# Mutating a minibinder against glutathione S-transferase

The target is glutathione S-transferase from *Catellatospora methionotrophica*.

Target sequence: MLIYKILLPSEWAALEQAGQFDGSPFDHASGFVHLSSRDQVAATALRVFGGEPELVVVAVDPRAVTETLRWEESRDRGVFPHVYGPLLRSAVVAVYRVAGAAAVDEALPR

Starting binder: DEVESLLEKIDEAMDYADDFEPVLEKVKEVVEKAGDGNVSEEEIIEAIAIVEQLKRINWDENRDKFMPIFEALKEFLQKVLKKLQ

This is the structural model for those sequences.
Amino acid sequence: MLIYKILLPSEWAALEQAGQFDGSPFDHASGFVHLSSRDQVAATALRVFGGEPELVVVAVDPRAVTETLRWEESRDRGVFPHVYGPLLRSAVVAVYRVAGAAAVDEALPR
Amino acid sequence: DEVESLLEKIDEAMDYADDFEPVLEKVKEVVEKAGDGNVSEEEIIEAIAIVEQLKRINWDENRDKFMPIFEALKEFLQKVLKKLQ
Repeated sequence: MLIYKILLPSEWAALEQAGQFDGSPFDHASGFVHLSSRDQVAATALRVFGGEPELVVVAVDPRAVTETLRWEESRDRGVFPHVYGPLLRSAVVAVYRVAGAAAVDEALPR
Repeated sequence: DEVESLLEKIDEAMDYADDFEPVLEKVKEVVEKAGDGNVSEEEIIEAIAIVEQLKRINWDENRDKFMPIFEALKEFLQKVLKKLQ
């Protein structure tokens, strides 16, 4: 079961250059990197990235982040995967370039 | 005052969008510290980045209510940043 991070194209470029992703401004404010399950990722894209013309959705093997991964309740919105640490490029097993939030569900495997 | 008004507006946004409470609390903390004169340039830059990300959220029918709040927050934080530079 893979988990997913929605990135801006500039964030993906920075991840490739640095070899890791240290978090968005939201991630820094929360103290962890926010990820989504396959069932959560499309709704998250629409809510948080609805105005973006292009997104980069990366698939992460949860076994690659075992030491930092926590599944935590987000109030009334369900249980979400949080990574307490950087997301290494080596943890990314697939990259999907998506033409906006509405296209995320169809772009990803079931 | 301007700080008190902004803090009340942040609280209103937190009541509506409780899934963003941690990030809104961070902005609130930075605004409070700016009002006390105990804030760093790095903290202000980070808070501005958070506000920019908040403006990208799909607020649906509440866009007209919240977007002016985020613009006011950005303007305040930019003024404080200018004083520190």

Every structure and effect on binding described here comes from computation, not experiment.

## Ile57Val

Binder Ile57 sits in a loop, against target Phe26. Shortening it to valine is predicted to enhance binding, and this mutant becomes the working design. Valine keeps the Phe26 contact, so the contacts alone don't explain the gain.

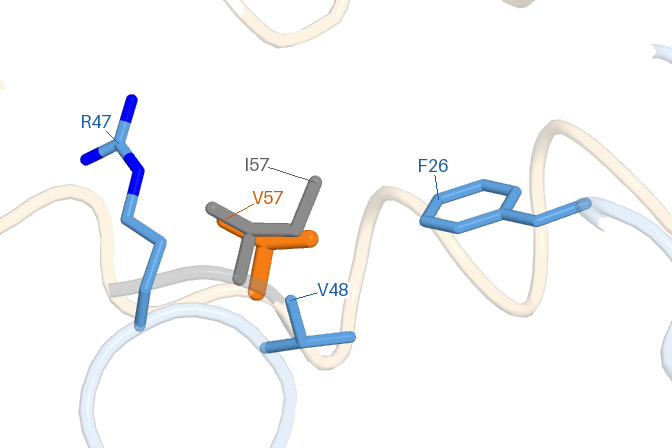
Ile57Val, with the old side chain gray, the new one orange, and target Phe26, Arg47 and Val48 blue. Only one of the repeated predictions is pictured each time, with dashes for its possible hydrogen bonds; the description keeps to bonds found in a majority of the models.

## Glu21Leu and Asn58Gln

Glu21, in binder helix 2, forms a salt bridge with target Arg75, while loop residue Asn58 hydrogen-bonds to target Leu46 and Arg47. There is reason to expect weaker binding from this pair, so it is dropped. Leucine only grazes Arg75, glutamine keeps just the backbone-to-backbone bond with Arg47, and binder Asp18 loses its salt bridge to target Arg77. Any of these polar losses could be responsible.

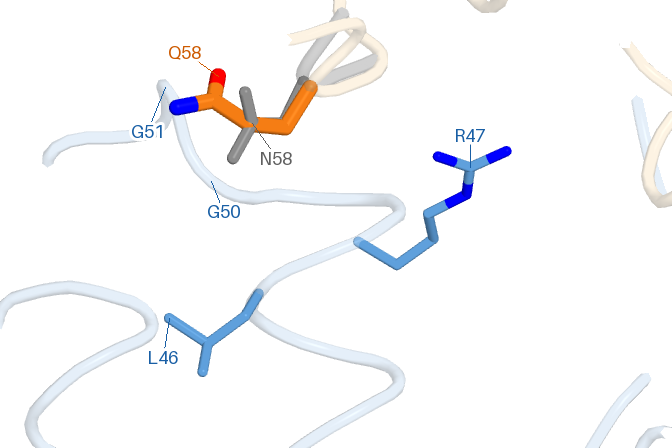
Asn58Gln beside target Leu46, Arg47, Gly50 and Gly51.

## Leu54His

Binder Leu54, in helix 3, rests on target Phe26. With histidine here, the modelled grip is far worse, and leucine stays. No reliable bound arrangement emerges, but a polar ring is plausibly a poor substitute in a hydrophobic contact.

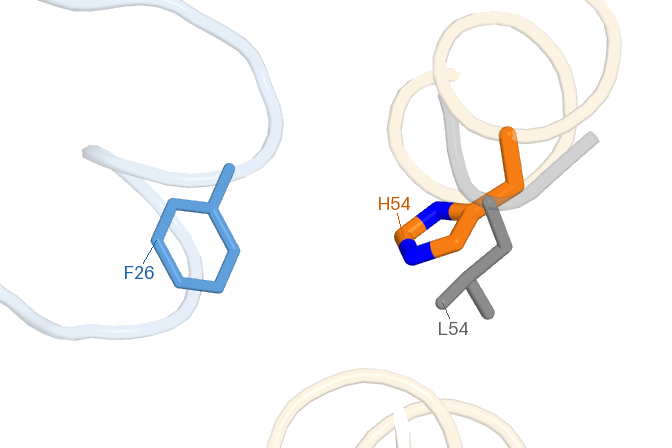
Leu54His beside target Phe26.

## Phe20Trp, Ala49Leu and Ile50Val

Binder loop residue Phe20 touches target Phe26, Arg47 and Val48. In helix 3, Ala49 and Ile50 meet target Pro25, with Ile50 also reaching Phe26 and Ala29. A large predicted impairment follows these mutations, and none is kept. The binder cannot be placed with confidence. Two larger side chains may crowd the interface, though neither is tested alone.

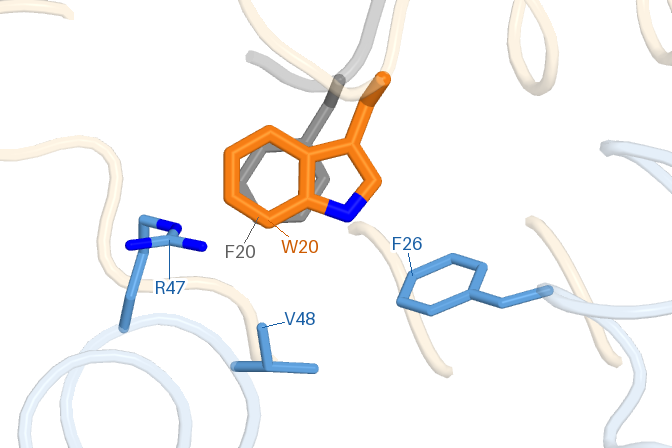
Phe20Trp beside target Phe26, Arg47 and Val48.

## Asp19Trp and Arg56Met

The binder's Asp19 (loop) and Arg56 (helix 3) form salt bridges with target Arg47 and Glu52, respectively. This mutant is expected to bind more weakly and is set aside. Tryptophan lies against target Val48 and Arg77, while methionine contacts target Gly51 and Glu52 and makes backbone hydrogen bonds with Gly50 and Gly51. These additions apparently fail to repay the lost charge pairing.

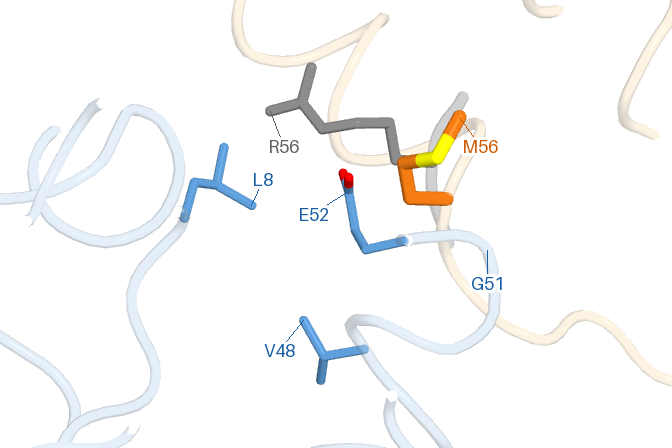
Arg56Met with target Leu8, Val48, Gly51 and Glu52.

## Ala17Lys, Asp19Ala and Gln53Ala

In the binder loop, Ala17 brushes target Arg47 and Asp19 pairs with it. Gln53, in helix 3, lies on target Phe26 and hydrogen-bonds to its backbone. The triple mutant has a much poorer predicted grip and is discarded. There is no dependable structure, but the alanines remove polar groups and lysine may repel Arg47.

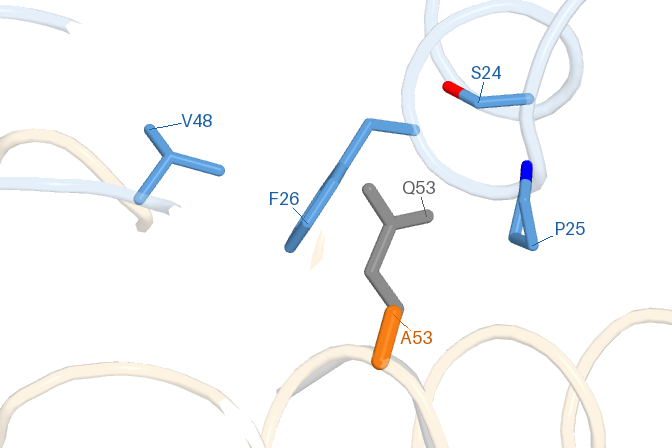
Gln53Ala with target Ser24, Pro25, Phe26 and Val48.

## Glu21Asp and Val57Tyr

Binder Glu21 pairs with target Arg75, and Val57 touches target Phe26. Changing both severely impairs computed binding, so the working design stands. With no convincing complex to inspect, I can only suggest that aspartate is too short or tyrosine too bulky.

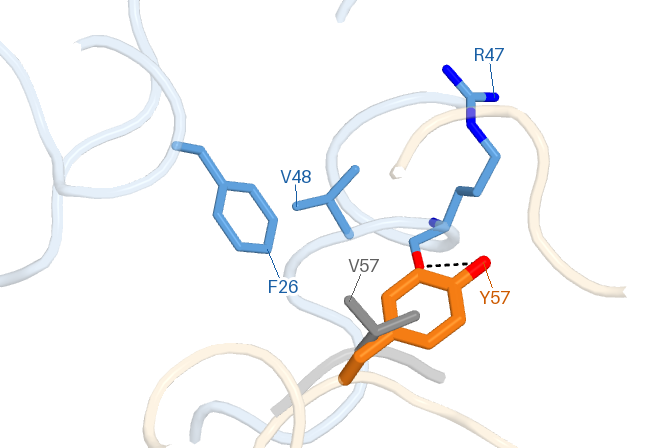
Val57Tyr beside target Phe26, Arg47 and Val48.

## Phe20Gln and Glu46Asn

Binder Phe20 sits among target Phe26, Arg47 and Val48, whereas Glu46 in helix 3 hardly reaches target His28. Much weaker binding is expected here, and both mutations are left behind. The bound position is uncertain. Losing the aromatic ring seems the likelier cause, given how little Glu46 touches.

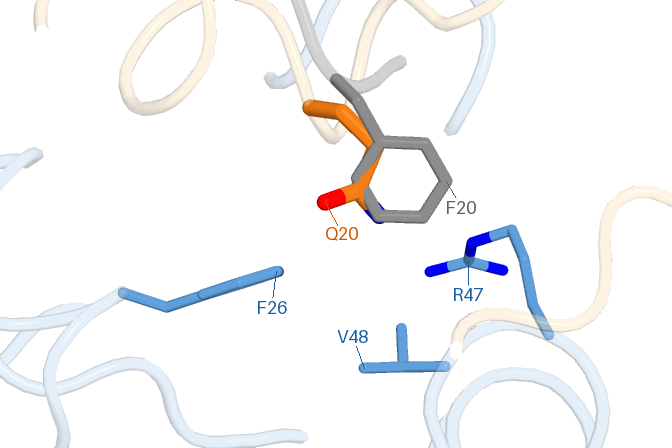
Phe20Gln beside target Phe26, Arg47 and Val48.

## Asp18Pro, Pro22Lys and Val23Ile

Binder loop residue Asp18 makes a backbone hydrogen bond to target Arg75 and a salt bridge with Arg77. In helix 2, Pro22 skims target Arg75, and Val23 contacts target Phe26 and Ala29. With all three mutations, the binder is predicted to grip better, and they join the working design.

Pro18 only brushes target Arg75 and Asp76, Lys22 lightly meets target Ala29, Ser30 and Phe32, and Ile23 stays on Phe26. Binder Phe20 loses its packing against target Val48. These contacts don't explain the gain, though proline might favor a useful loop shape.

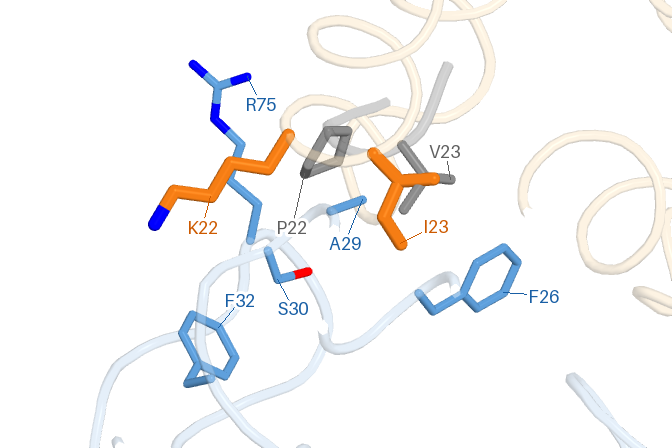
Val23Ile and Pro22Lys with target Phe26, Ala29, Ser30, Phe32 and Arg75.

## Asn58Thr

Binder Asn58 leans on target Arg47, and their backbones share a hydrogen bond. The predicted result of threonine is impairment, so asparagine remains. Yet Thr58 adds hydrogen bonds to target Leu46 and Arg47, and binder Lys22 gains one to target Ser30. The cause is unclear, and extra hydrogen bonds evidently guarantee nothing.

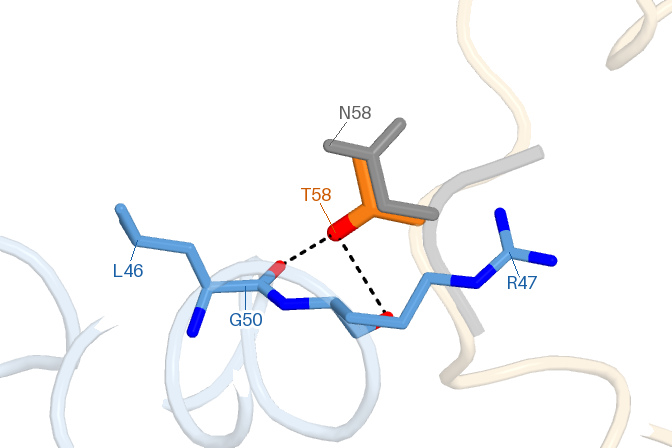
Asn58Thr beside target Leu46, Arg47 and Gly50.

## Lys26Leu and Leu54Ile

Binder Lys26, in helix 2, rests on target Ala29, and binder Leu54 on target Phe26. There is reason to expect far weaker binding, and the pair is rejected. No trustworthy placement is found. Both mutants replacing Leu54 fare badly, hinting that leucine's shape matters as well as its hydrophobicity, although Lys26Leu may contribute here.

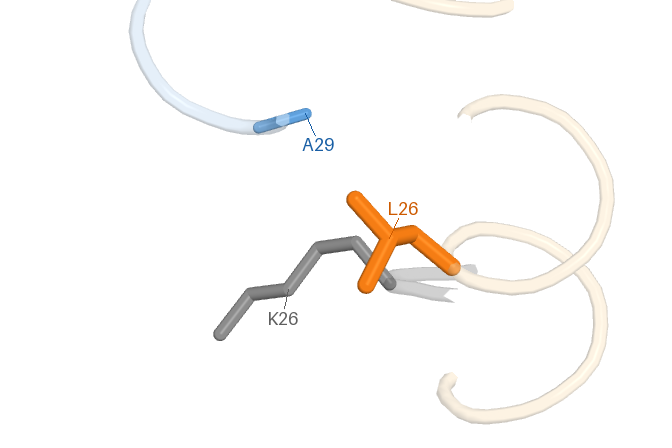
Lys26Leu beside target Ala29.

## Glu46Gln

Binder Glu46 makes only glancing contact with target His28. With glutamine, the modelled grip is about the same, and glutamate is retained. Gln46 has no lasting target contact, suggesting that this peripheral charge matters little.

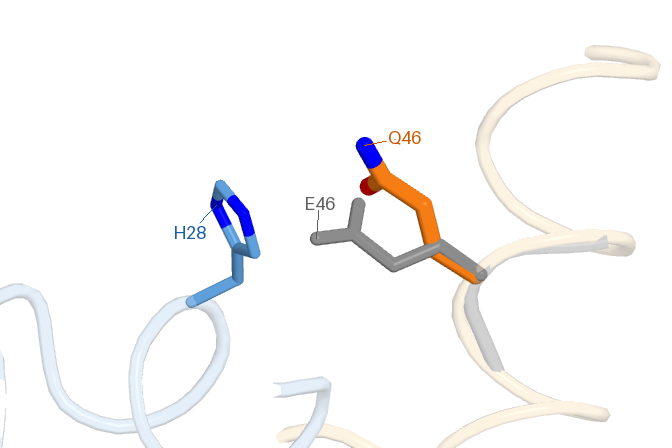
Glu46Gln near target His28.

## Ile50Val and Arg56Met

Binder Ile50 contacts target Pro25, Phe26 and Ala29, while Arg56 pairs with target Glu52. Together the mutations enhance predicted binding, and both are carried forward. Valine still covers Pro25 and Phe26, and methionine trades the salt bridge for packing against target Gly51 and Glu52, perhaps a better fit. Each appeared earlier in a losing mutant, so a losing combination need not rule out its members.

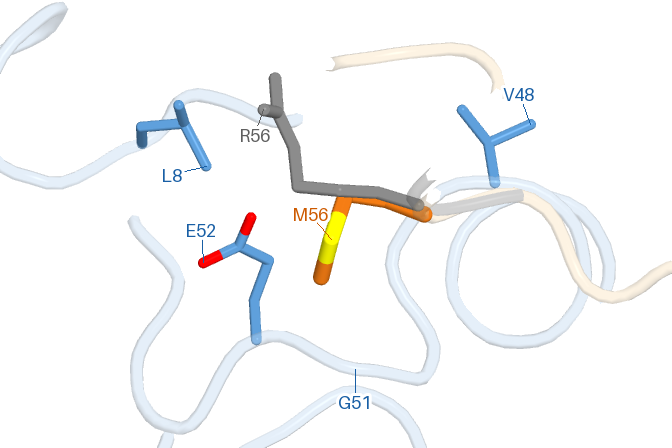
Arg56Met with target Leu8, Val48, Gly51 and Glu52.

## Val3Pro

Val3, near the start of binder helix 1, has no stable contact with the target. Proline is expected to make binding neither stronger nor weaker, and is not adopted. It makes no stable contact either, and a helix's first turn often tolerates proline.

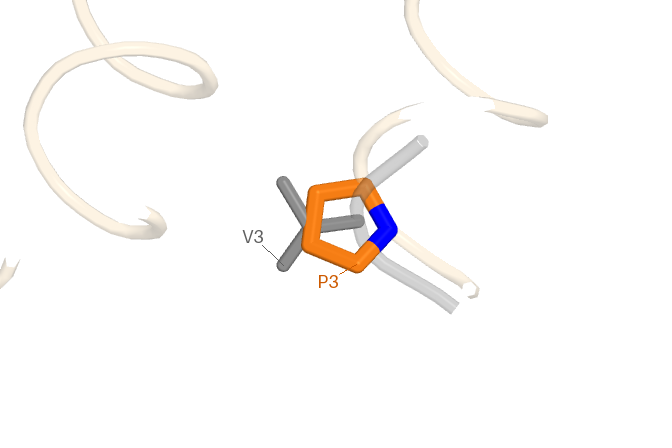
Val3Pro, with no target residue close enough to draw.

## Phe66Leu

Phe66, in binder helix 4, also lacks a persistent target contact. With leucine, the binder is predicted to grip better, and the mutation is kept. Leu66 stays off the interface, but binder Lys22 gains packing against target Phe32, and Val57 against target Arg47. Meanwhile, binder Phe20 eases off Arg47, and Met56 off target Gly51 and Glu52. Repacking within the binder may be shifting its binding face.

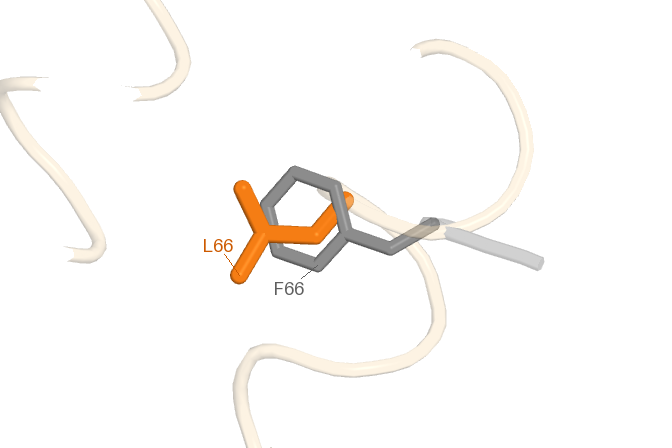
Phe66Leu, with no target residue close enough to draw.

## Lys22Gln and Met56Gln

Binder Lys22 lies against target Ser30 and Phe32, while Met56 now just grazes target Arg47 and Val48. The two glutamines impair computed binding and are not kept. Gln22 hydrogen-bonds to the Ser30 backbone but loses Phe32, Gln56 scarcely meets target Val48 and Glu52, and binder Trp59 gains contact with Arg47. Losing lysine's contact with the aromatic residue may be the cost, though the mutations aren't separated.

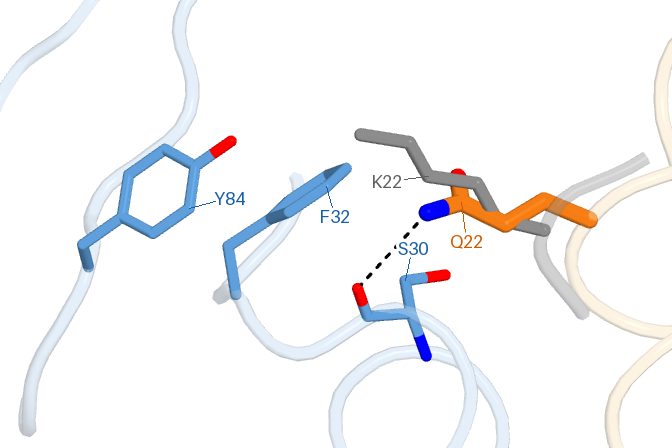
Lys22Gln with target Ser30, Phe32 and Tyr84.

## What this target wants from a binder

The best design carries Asp18Pro, Pro22Lys, Val23Ile, Ile50Val, Arg56Met, Ile57Val and Phe66Leu. It is predicted to bind far better than the starting binder, with a confidently modelled interface.

Final binder: DEVESLLEKIDEAMDYAPDFEKILEKVKEVVEKAGDGNVSEEEIIEAIAVVEQLKMVNWDENRDKLMPIFEALKEFLQKVLKKLQ

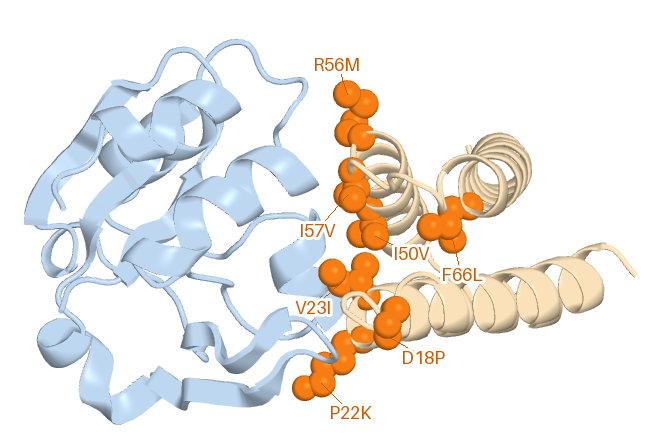
The final complex, with the target pale blue, the binder pale orange and the mutated side chains as orange spheres.

The predictions favor a largely hydrophobic cradle around target Phe26, extending to Pro25 and Ala29. The binder supplies an aromatic ring at position 20, leucine at 54, isoleucine at 23, and compact side chains at 49, 50 and 57. Its Gln53 adds a hydrogen bond to the Phe26 backbone.

Around that center, they favor acidic binder residues facing the target's arginines: Asp19 for Arg47 and Arg77, and Glu21 for Arg75. Binder Asn58 holds the Arg47 backbone, Lys22 reaches target Ser30 and Phe32, and Lys26 covers target Ala29. Positions off the interface, such as 66, also deserve attention.

The predictions argue against histidine at binder position 54 and threonine at 58, each tested alone. More tentatively, since those mutations came in groups, they disfavor replacing Phe20, adding bulk at 49 or 57, and removing the acids at 19 and 21.